User: A lone phenylalanine stands out in a site rich in acidic residues on large ribosomal subunit protein uL22 from Desulfitobacterium hafniense. I have an antibody Fv designed against that site.

Target: MQQAKAIARYVRISPRKVRQVVDLIRGKNVSDALAILQFTPKGATEPVTKVLQSAVANAEHNYEMDTDALIVKEIYVDEGPTLKRIKPRAMGRADQIRKRTSHITVVVVEKKEG

Starting Fv: VH: EVQLQESGPSLVKPSQTLSLTCSVTGDFITVRQWSWIRKFPGNKLEYMGYITLLGSTLYHPSLKSRISITRDTSKNQYYLQLNSVTTEDTATYYCARADYVYWGQGTSVTVSS VL: DIVLTQSPATLSVTPGDSVSLSCRASQSIKSDLHWYQQKSHESPRLLIKYASTLESGIPSRFSGSGSGTDFTLSINSVETEDFGMYFCQQIYTRLYTFGGGTKLEIK

A model of the two together, with the target as the first chain:
């Protein structure tokens, strides 16, 4: 089964928050997945939408797949680097702020019913 | 409920450009693939082409030099342009969602002097 | 282009008859074939998808069979509302094509 893939690396949103969005669309037809994302008002929605659209573009461009027949075969989130920032506080104190990042992988396949 | 409605002229003169609009309600034009299909006198159907969810197009080779399918995502509409029409382009024109469950009612276009 | 040849061109029947309509493809299209009904002054109506799957809301007297190059739409006990045109469509390639149609008419 031929498949197309896209990866978004170093997304500045935590893996937990990204997984809330990707879990909504795993296994769905791409059109239905994009429709779900259209109504999902979360910060991770934009990078998930963009990586899904990139996988669809790869499927059409590289393999001439029928975009109407694409399904989200796999979608998963890996932890990226944790960015550490220093937040100044009064009286000479400082806090460390941890900013997690994510890598989002999308795999689509052409599946026609039969 | 998903609804599609064709609009445009019912009469076009030979050599002119036929321009049709499909207005979509109940769905987002950017998340689906959308088609133009026509039915000739004599009940023959021709698939003309489509626009994908990403905005790329595919056209039937017999029309490729004359056809253009575009969309306006802010109006939730997509369009057919067919250049240099002849009387052989007289047909009923349909817009349809790519799963072919939802069709417009069709618009009859006559190409005549 | 993949050519779909439908036969017969016209089929005259009495309500209550059972009928079969043929669609033959110029090359194998696996099961990537849809069937449509179109009545006068109406839009096409999807009946069968992927050769054999009945679309939601379509009466069970309709059925589809076949794969490869030979496909059949069957109507068990034709009703008066079934008269009209029937088309097959291949969706095996991105360059979709339709068959020439079969007219089902009252005898």
């Amino acid at each position: 089964m031929q498949q197309a893939k896209a990866i978004a690396r170093y997304v500045r949103i935590s893996p937990r928050k990204v997984r809330q969005v990707v879990d909504l669309i795993r296994g769905k037809n791409v059109s239905d997945a994009l429709a779900i994302l259209q109504f999902t008002p979360k910060g991770a929605t934009e990078p998930v939408t963009k990586v899904l659209q990139s996988a669809v573009a790869n499927a059409e461009h590289n393999y001439e797949m029928d975009t109407d027949a694409l399904i989200v075969k796999e979608i998963y989130v890996d932890e990226g680097p944790t960015l550490k920032r220093i937040k100044p506080r009064a009286m000479g104190r400082a806090d460390q702020i941890r900013k997690r990042t994510s890598h989002i992988t999308v795999v689509v396949v052409e599946k026609k019913e039969g | 409920e998903v609804q599609l409605q064709e609009s445009g002229p019912s009469l076009v003169k030979p050599s002119q450009t036929l321009s049709l609009t499909c207005s979509v309600t109940g769905d987002f034009i950017t998340v689906r693939q959308w088609s133009w299909i026509r039915k000739f006198p004599g009940n023959k159907l021709e698939y003309m082409g489509y626009i994908t969810l990403l905005g790329s197009t595919l056209y039937h080779p017999s029309l490729k030099s004359r056809i253009s399918i575009t969309r306006d995502t802010s109006k939730n509409q997509y369009y057919l342009q067919l250049n240099s029409v002849t009387t052989e382009d007289t047909a009923t024109y349909y817009c349809a969602r790519a799963d072919y469950v939802y069709w417009g009612q069709g618009t009859s276009v006559t190409v005549s002097s | 282009d993949i050519v779909l040849t439908q036969s017969p061109a016209t089929l005259s029947v009495t309500p209550g008859d059972s009928v079969s309509l043929s669609c033959r493809a110029s090359q194998s299209i696996k099961s990537d074939l849809h069937w449509y009904q179109q009545k006068s002054h109406e839009s096409p109506r999807l009946l069968i998808k992927y050769a054999s799957t009945l679309e939601s809301g379509i009466p069970s007297r309709f059925s589809g069979s076949g794969s490869g190059t030979d496909f059949t739409l069957s109507i068990n006990s034709v009703e008066t509302e079934d008269f009209g045109m029937y088309f097959c469509q291949q969706i095996y390639t991105r360059l979709y094509t339709f068959g020439g149609g079969t007219k089902l008419e009252i005898k």

Reply: All structures and binding effects discussed here are computed, not measured. H: and L: mark the antibody's heavy and light chains, target residues have no prefix, and numbering is sequential along each chain. Each trial is compared with the reference, the best design so far.

User: What does H:S56P/L:I91V do?

Reply: Predicted binding is about unchanged, so the starting design stays the reference. H:S56 in CDR-H2 hydrogen-bonds to E60, whereas proline only rests against it, suggesting that bond is dispensable. In CDR-L3, valine keeps the backbone hydrogen bond that L:I91 makes to K112.

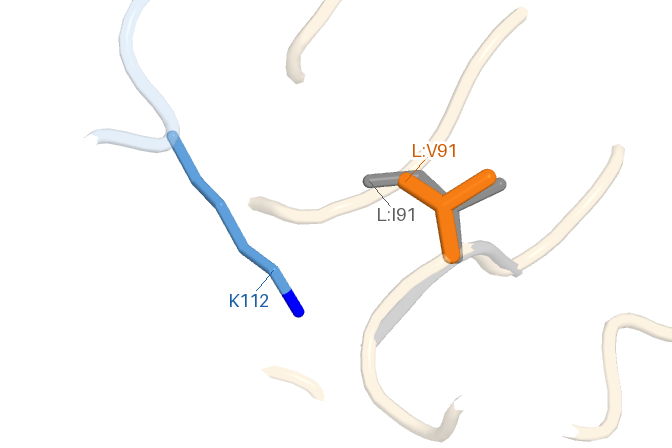
L:I91V beside K112, with the old side chain gray, the new one orange and the target blue. Only one of the repeated predictions is pictured each time, with dashes for its possible hydrogen bonds; some don't hold up in repeat predictions, and the text doesn't count them.

User: And H:F28L/H:R32Y?

Reply: A large predicted loss. In CDR-H1, H:F28 lies against Q38 and F39, while H:R32 touches S31 and forms a salt bridge with D32. The variant cannot be placed reliably on the target, so its contacts are unknown, and neither mutation can be blamed alone.

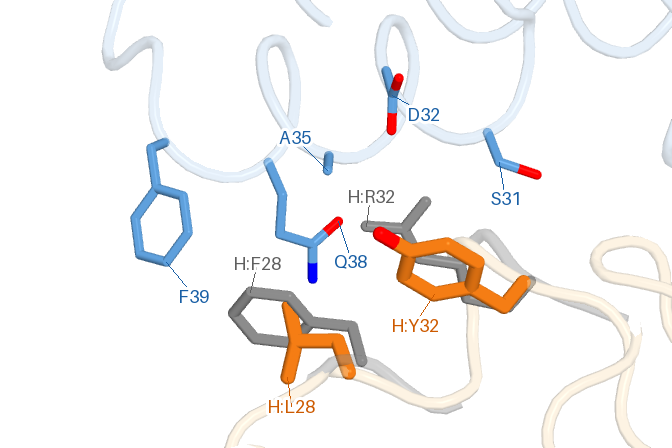
H:F28L/H:R32Y laid onto the reference pose, near S31, D32, Q38 and F39.

User: How about H:T52R/L:Y96S?

Reply: This pair brings a large predicted loss. H:T52 only grazes E60 and T67, and arginine adds a salt bridge to E60. However, serine gives up the hydrogen bond from L:Y96 to D66, and packing elsewhere on L34, D68 and K112 disappears.

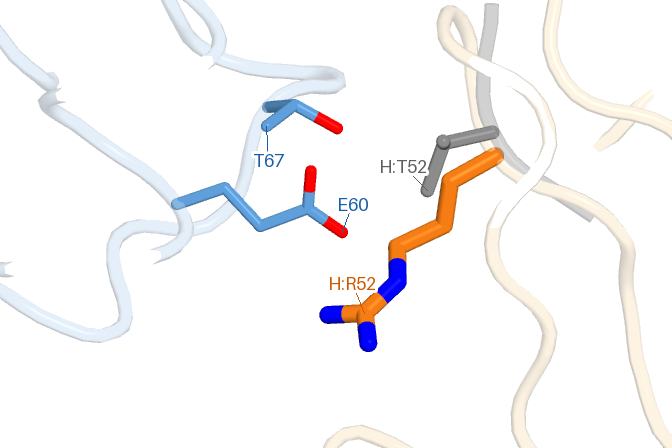
H:T52R with E60 and T67.

User: What happens with L:I91T/L:Y96R?

Reply: It gives a predicted gain and becomes the reference. Arginine replaces tyrosine's hydrogen bond to D66 with salt bridges to D66 and D68. L:T91 lacks the backbone bond to K112 in this model and just brushes D66. A positive charge facing the acidic loop is the likely explanation, though the mutations are not tested separately.

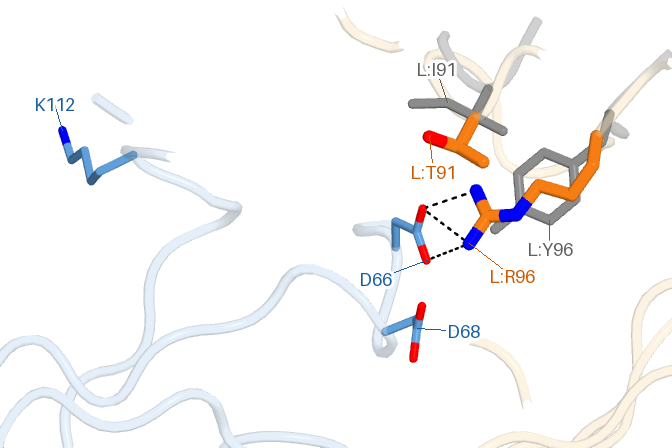
L:I91T/L:Y96R with D66, D68 and K112.

User: Does L:K30R matter?

Reply: The prediction hardly moves. This CDR-L1 lysine has no stable contact, and arginine comes near the similarly charged K112, finding no complementary partner.

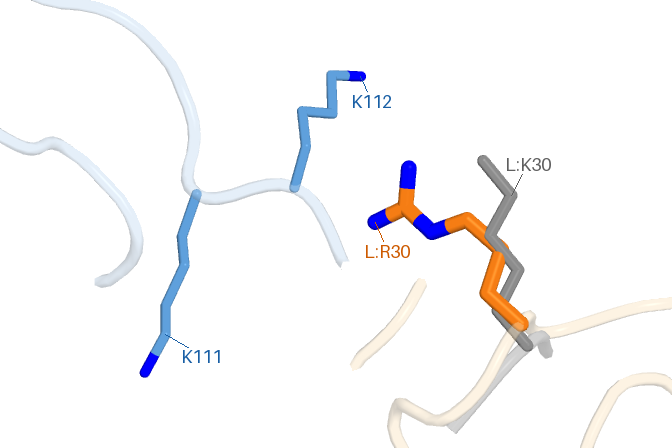
L:K30R near K111 and K112.

User: What about H:S56N?

Reply: It is level with the reference in predicted binding. Asparagine preserves serine's hydrogen bond to E60 and adds packing there, without evident benefit, so serine stays.

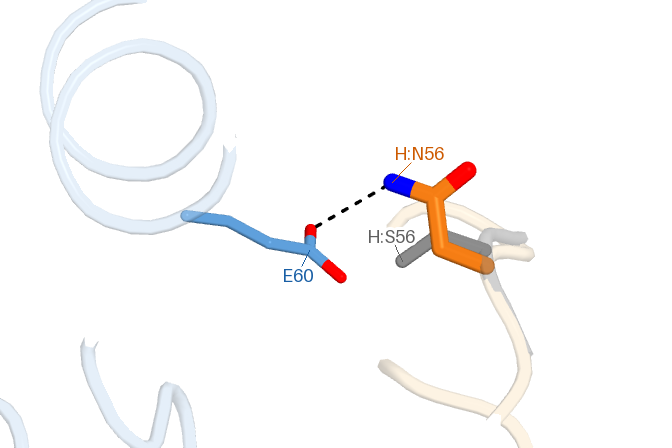
H:S56N beside E60.

User: And H:S56R?

Reply: That is a predicted loss. The hydrogen bond to E60 becomes a salt bridge with added packing, so the contacts do not explain it. Since serine, proline and asparagine are tolerated, the position may prefer a compact side chain.

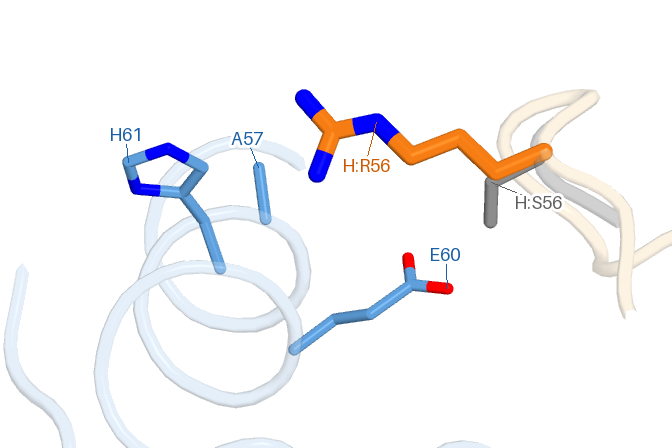
H:S56R with A57, E60 and H61.

User: How does H:T52S/L:Y50V fare?

Reply: There is no clear predicted change. Serine, like threonine, only skims E60 and T67. In CDR-L2, L:Y50 rests on the terminal G114, while valine scarcely reaches E113, suggesting that the ring's contact with the target's tail contributes little.

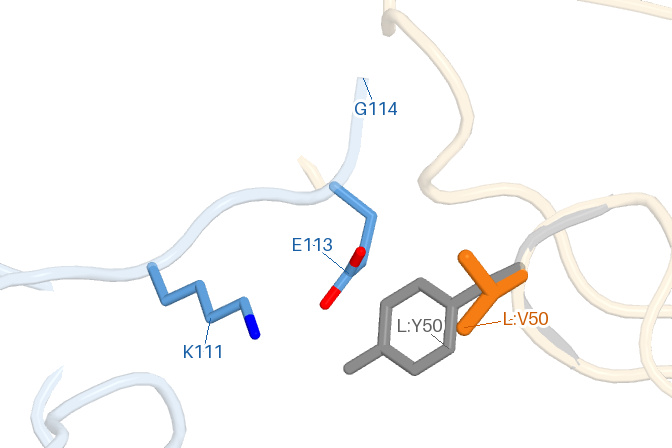
L:Y50V near K111, E113 and G114.

User: What comes of H:T52R/L:R96A?

Reply: The predicted loss is large. H:R52 again turns a marginal contact into a salt bridge with E60, but alanine abandons D66 and D68, and L:R94 stops packing against D66. Releasing the acidic loop is a plausible cause, although H:T52R may carry its own cost.

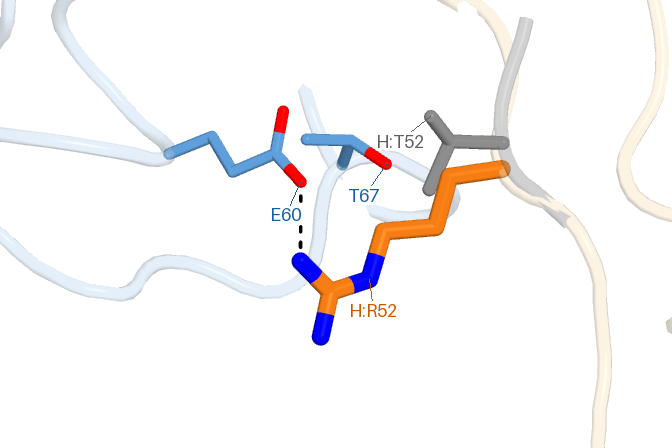
H:T52R beside E60 and T67.

User: What does H:L54H do?

Reply: It produces a predicted loss. Leucine in CDR-H2 covers Q53, V56 and A57 on a target helix. Histidine keeps V56 and A57 but leaves Q53 and hydrogen-bonds to E60. This largely nonpolar patch probably suits leucine better than a polar ring.

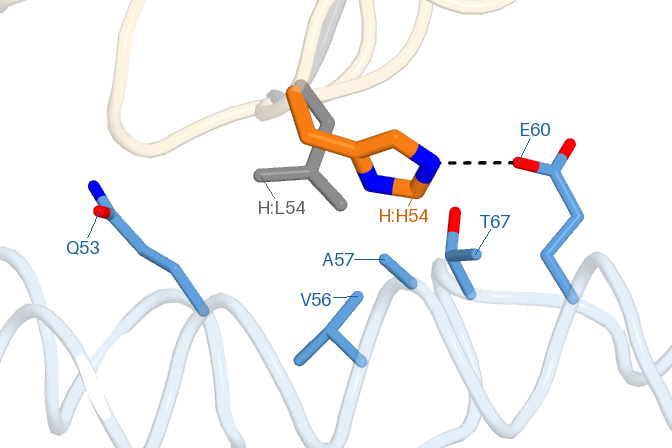
H:L54H with Q53, V56, A57 and E60.

User: And L:D32N?

Reply: A predicted gain, making this the new reference. The CDR-L1 aspartate has no lasting target contact. Asparagine lightly touches K112, and L:Y92 now packs against that lysine. Removing a negative charge near an acidic site may help, though such modest contact changes leave the reason uncertain.

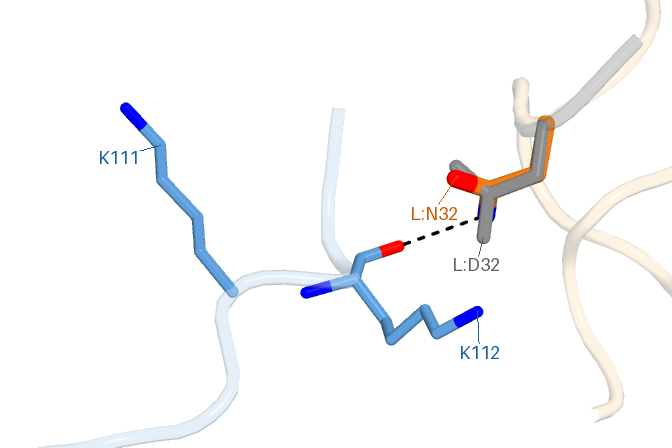
L:D32N near K111 and K112.

User: How about H:S56R/L:R96I?

Reply: Together they cause a large predicted loss. H:R56 trades serine's hydrogen bond for a salt bridge to E60, while isoleucine forfeits the bridges to D66 and D68. H:S56R alone costs less against the earlier reference, which suggests that L:R96 matters despite lying near the positive K112.

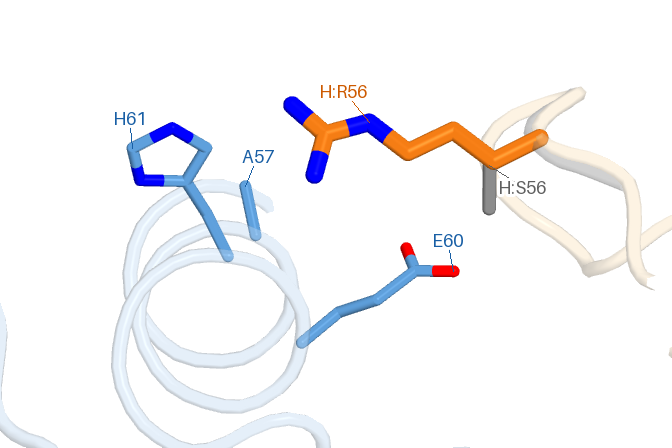
H:S56R beside A57, E60 and H61.

User: What about H:S56N/L:S31R?

Reply: Predicted binding holds steady, and the reference stands. Asparagine again keeps the hydrogen bond to E60. L:S31 hardly reaches G114, whereas arginine lies against E113, but the packing of L:Y92 on K112 is lost.

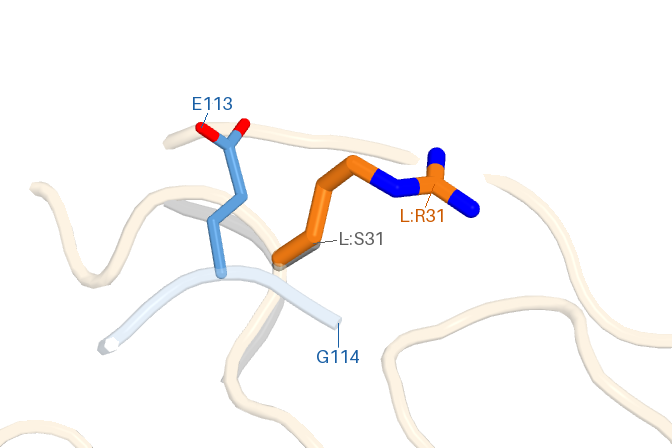
L:S31R with E113 and G114.

User: Does L:T93Q change anything?

Reply: Very little, by prediction. This CDR-L3 threonine grazes K112, and glutamine only brushes K112 and D66, so both remain peripheral.

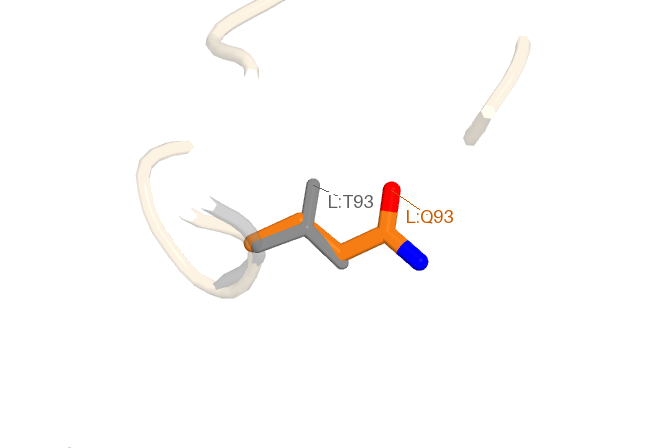
L:T93Q, with no target residue close enough to draw.

User: And H:R32L/H:L53M?

Reply: The predicted result is a tie. Leucine gives up the salt bridge to D32 and rests on S31, while methionine keeps the contact of H:L53 with L34 and also reaches T67. Either the bridge is dispensable or the added packing offsets its removal.

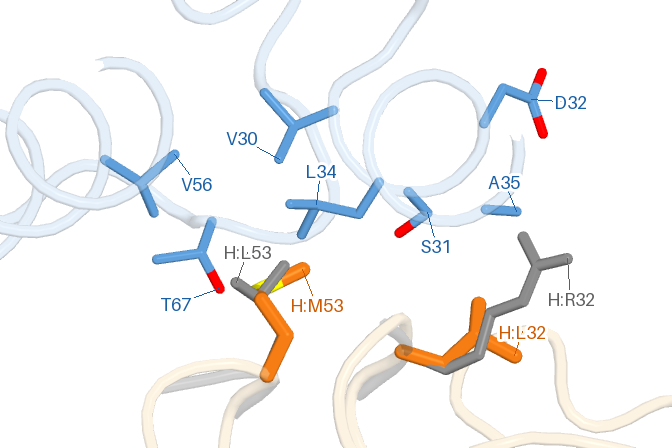
H:R32L/H:L53M with S31, D32, L34 and T67.

User: What happens with H:L54N/L:R94F?

Reply: A large predicted loss follows. Asparagine exchanges leucine's helix packing for a hydrogen bond to E60. Phenylalanine lies against M65 and D66 but lacks arginine's salt bridge to E64 and its hydrogen bond to that residue's backbone. H:Q33 also loses its bond to T67. Both mutations could contribute.

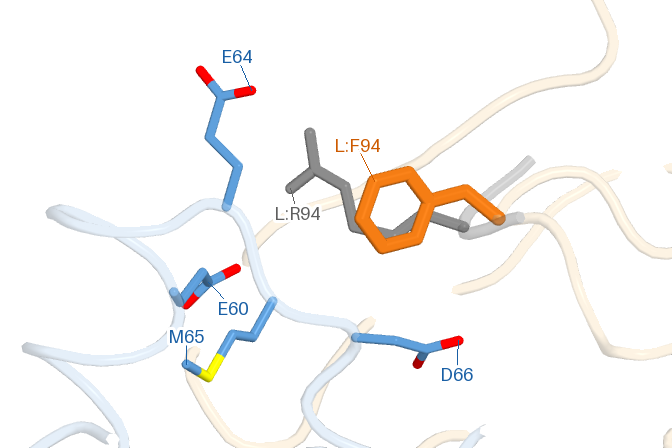
L:R94F with E60, E64, M65 and D66.

User: How does H:A98G/L:Y92L fare?

Reply: It shows neither a predicted gain nor a loss. In CDR-H3, alanine and glycine both just skim D68. Leucine retains tyrosine's backbone hydrogen bond and packing with K112, so the aromatic ring appears optional.

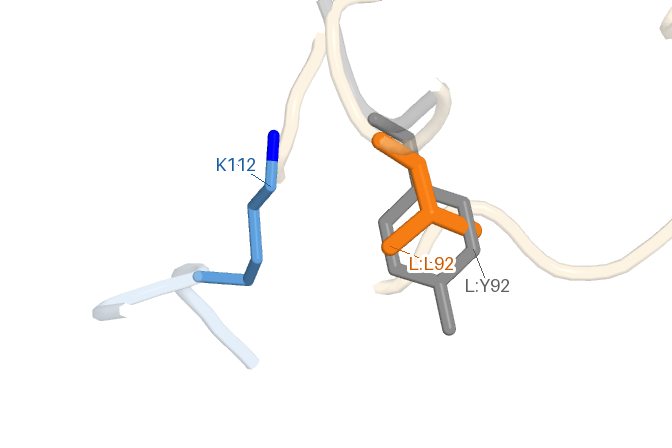
L:Y92L beside K112.

User: Which design is best overall, and what does this target want?

Reply: The best carries L:D32N/L:I91T/L:Y96R, a predicted gain over the start. Its interface is modelled confidently, and here L:T91 does make the backbone hydrogen bond to K112.

Final Fv: VH: EVQLQESGPSLVKPSQTLSLTCSVTGDFITVRQWSWIRKFPGNKLEYMGYITLLGSTLYHPSLKSRISITRDTSKNQYYLQLNSVTTEDTATYYCARADYVYWGQGTSVTVSS VL: DIVLTQSPATLSVTPGDSVSLSCRASQSIKSNLHWYQQKSHESPRLLIKYASTLESGIPSRFSGSGSGTDFTLSINSVETEDFGMYFCQQTYTRLRTFGGGTKLEIK

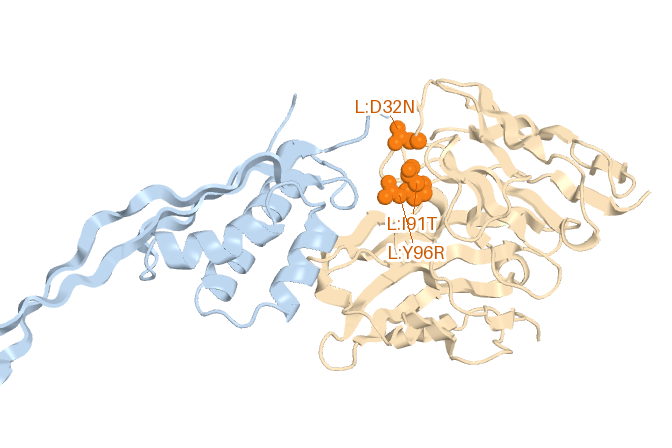
The final complex, with the target pale blue, the binder pale orange and the side chains changed by L:D32N/L:I91T/L:Y96R as orange spheres.

The predictions favor arginines in CDR-L3 facing the acidic loop, with L:R94 at E64 and L:R96 at D66 and D68. They also favor nonpolar leucine at H:54 against Q53, V56 and A57, and neutral asparagine over aspartate at L:32. K112 is held by the backbone at L:91 and L:92, where side chains have some freedom. H:F28 on Q38 and F39, H:V31 on L34 and A35, and H:Q33 at T67 extend the modelled interface, though no trial isolates their contributions.

The predictions argue against stripping the charge from L:96, making H:54 polar or introducing H:F28L/H:R32Y together. Near E60 they favor compact residues at H:52 and H:56: every variant that adds a salt bridge to that glutamate shows a predicted loss, though only H:S56R is tested alone.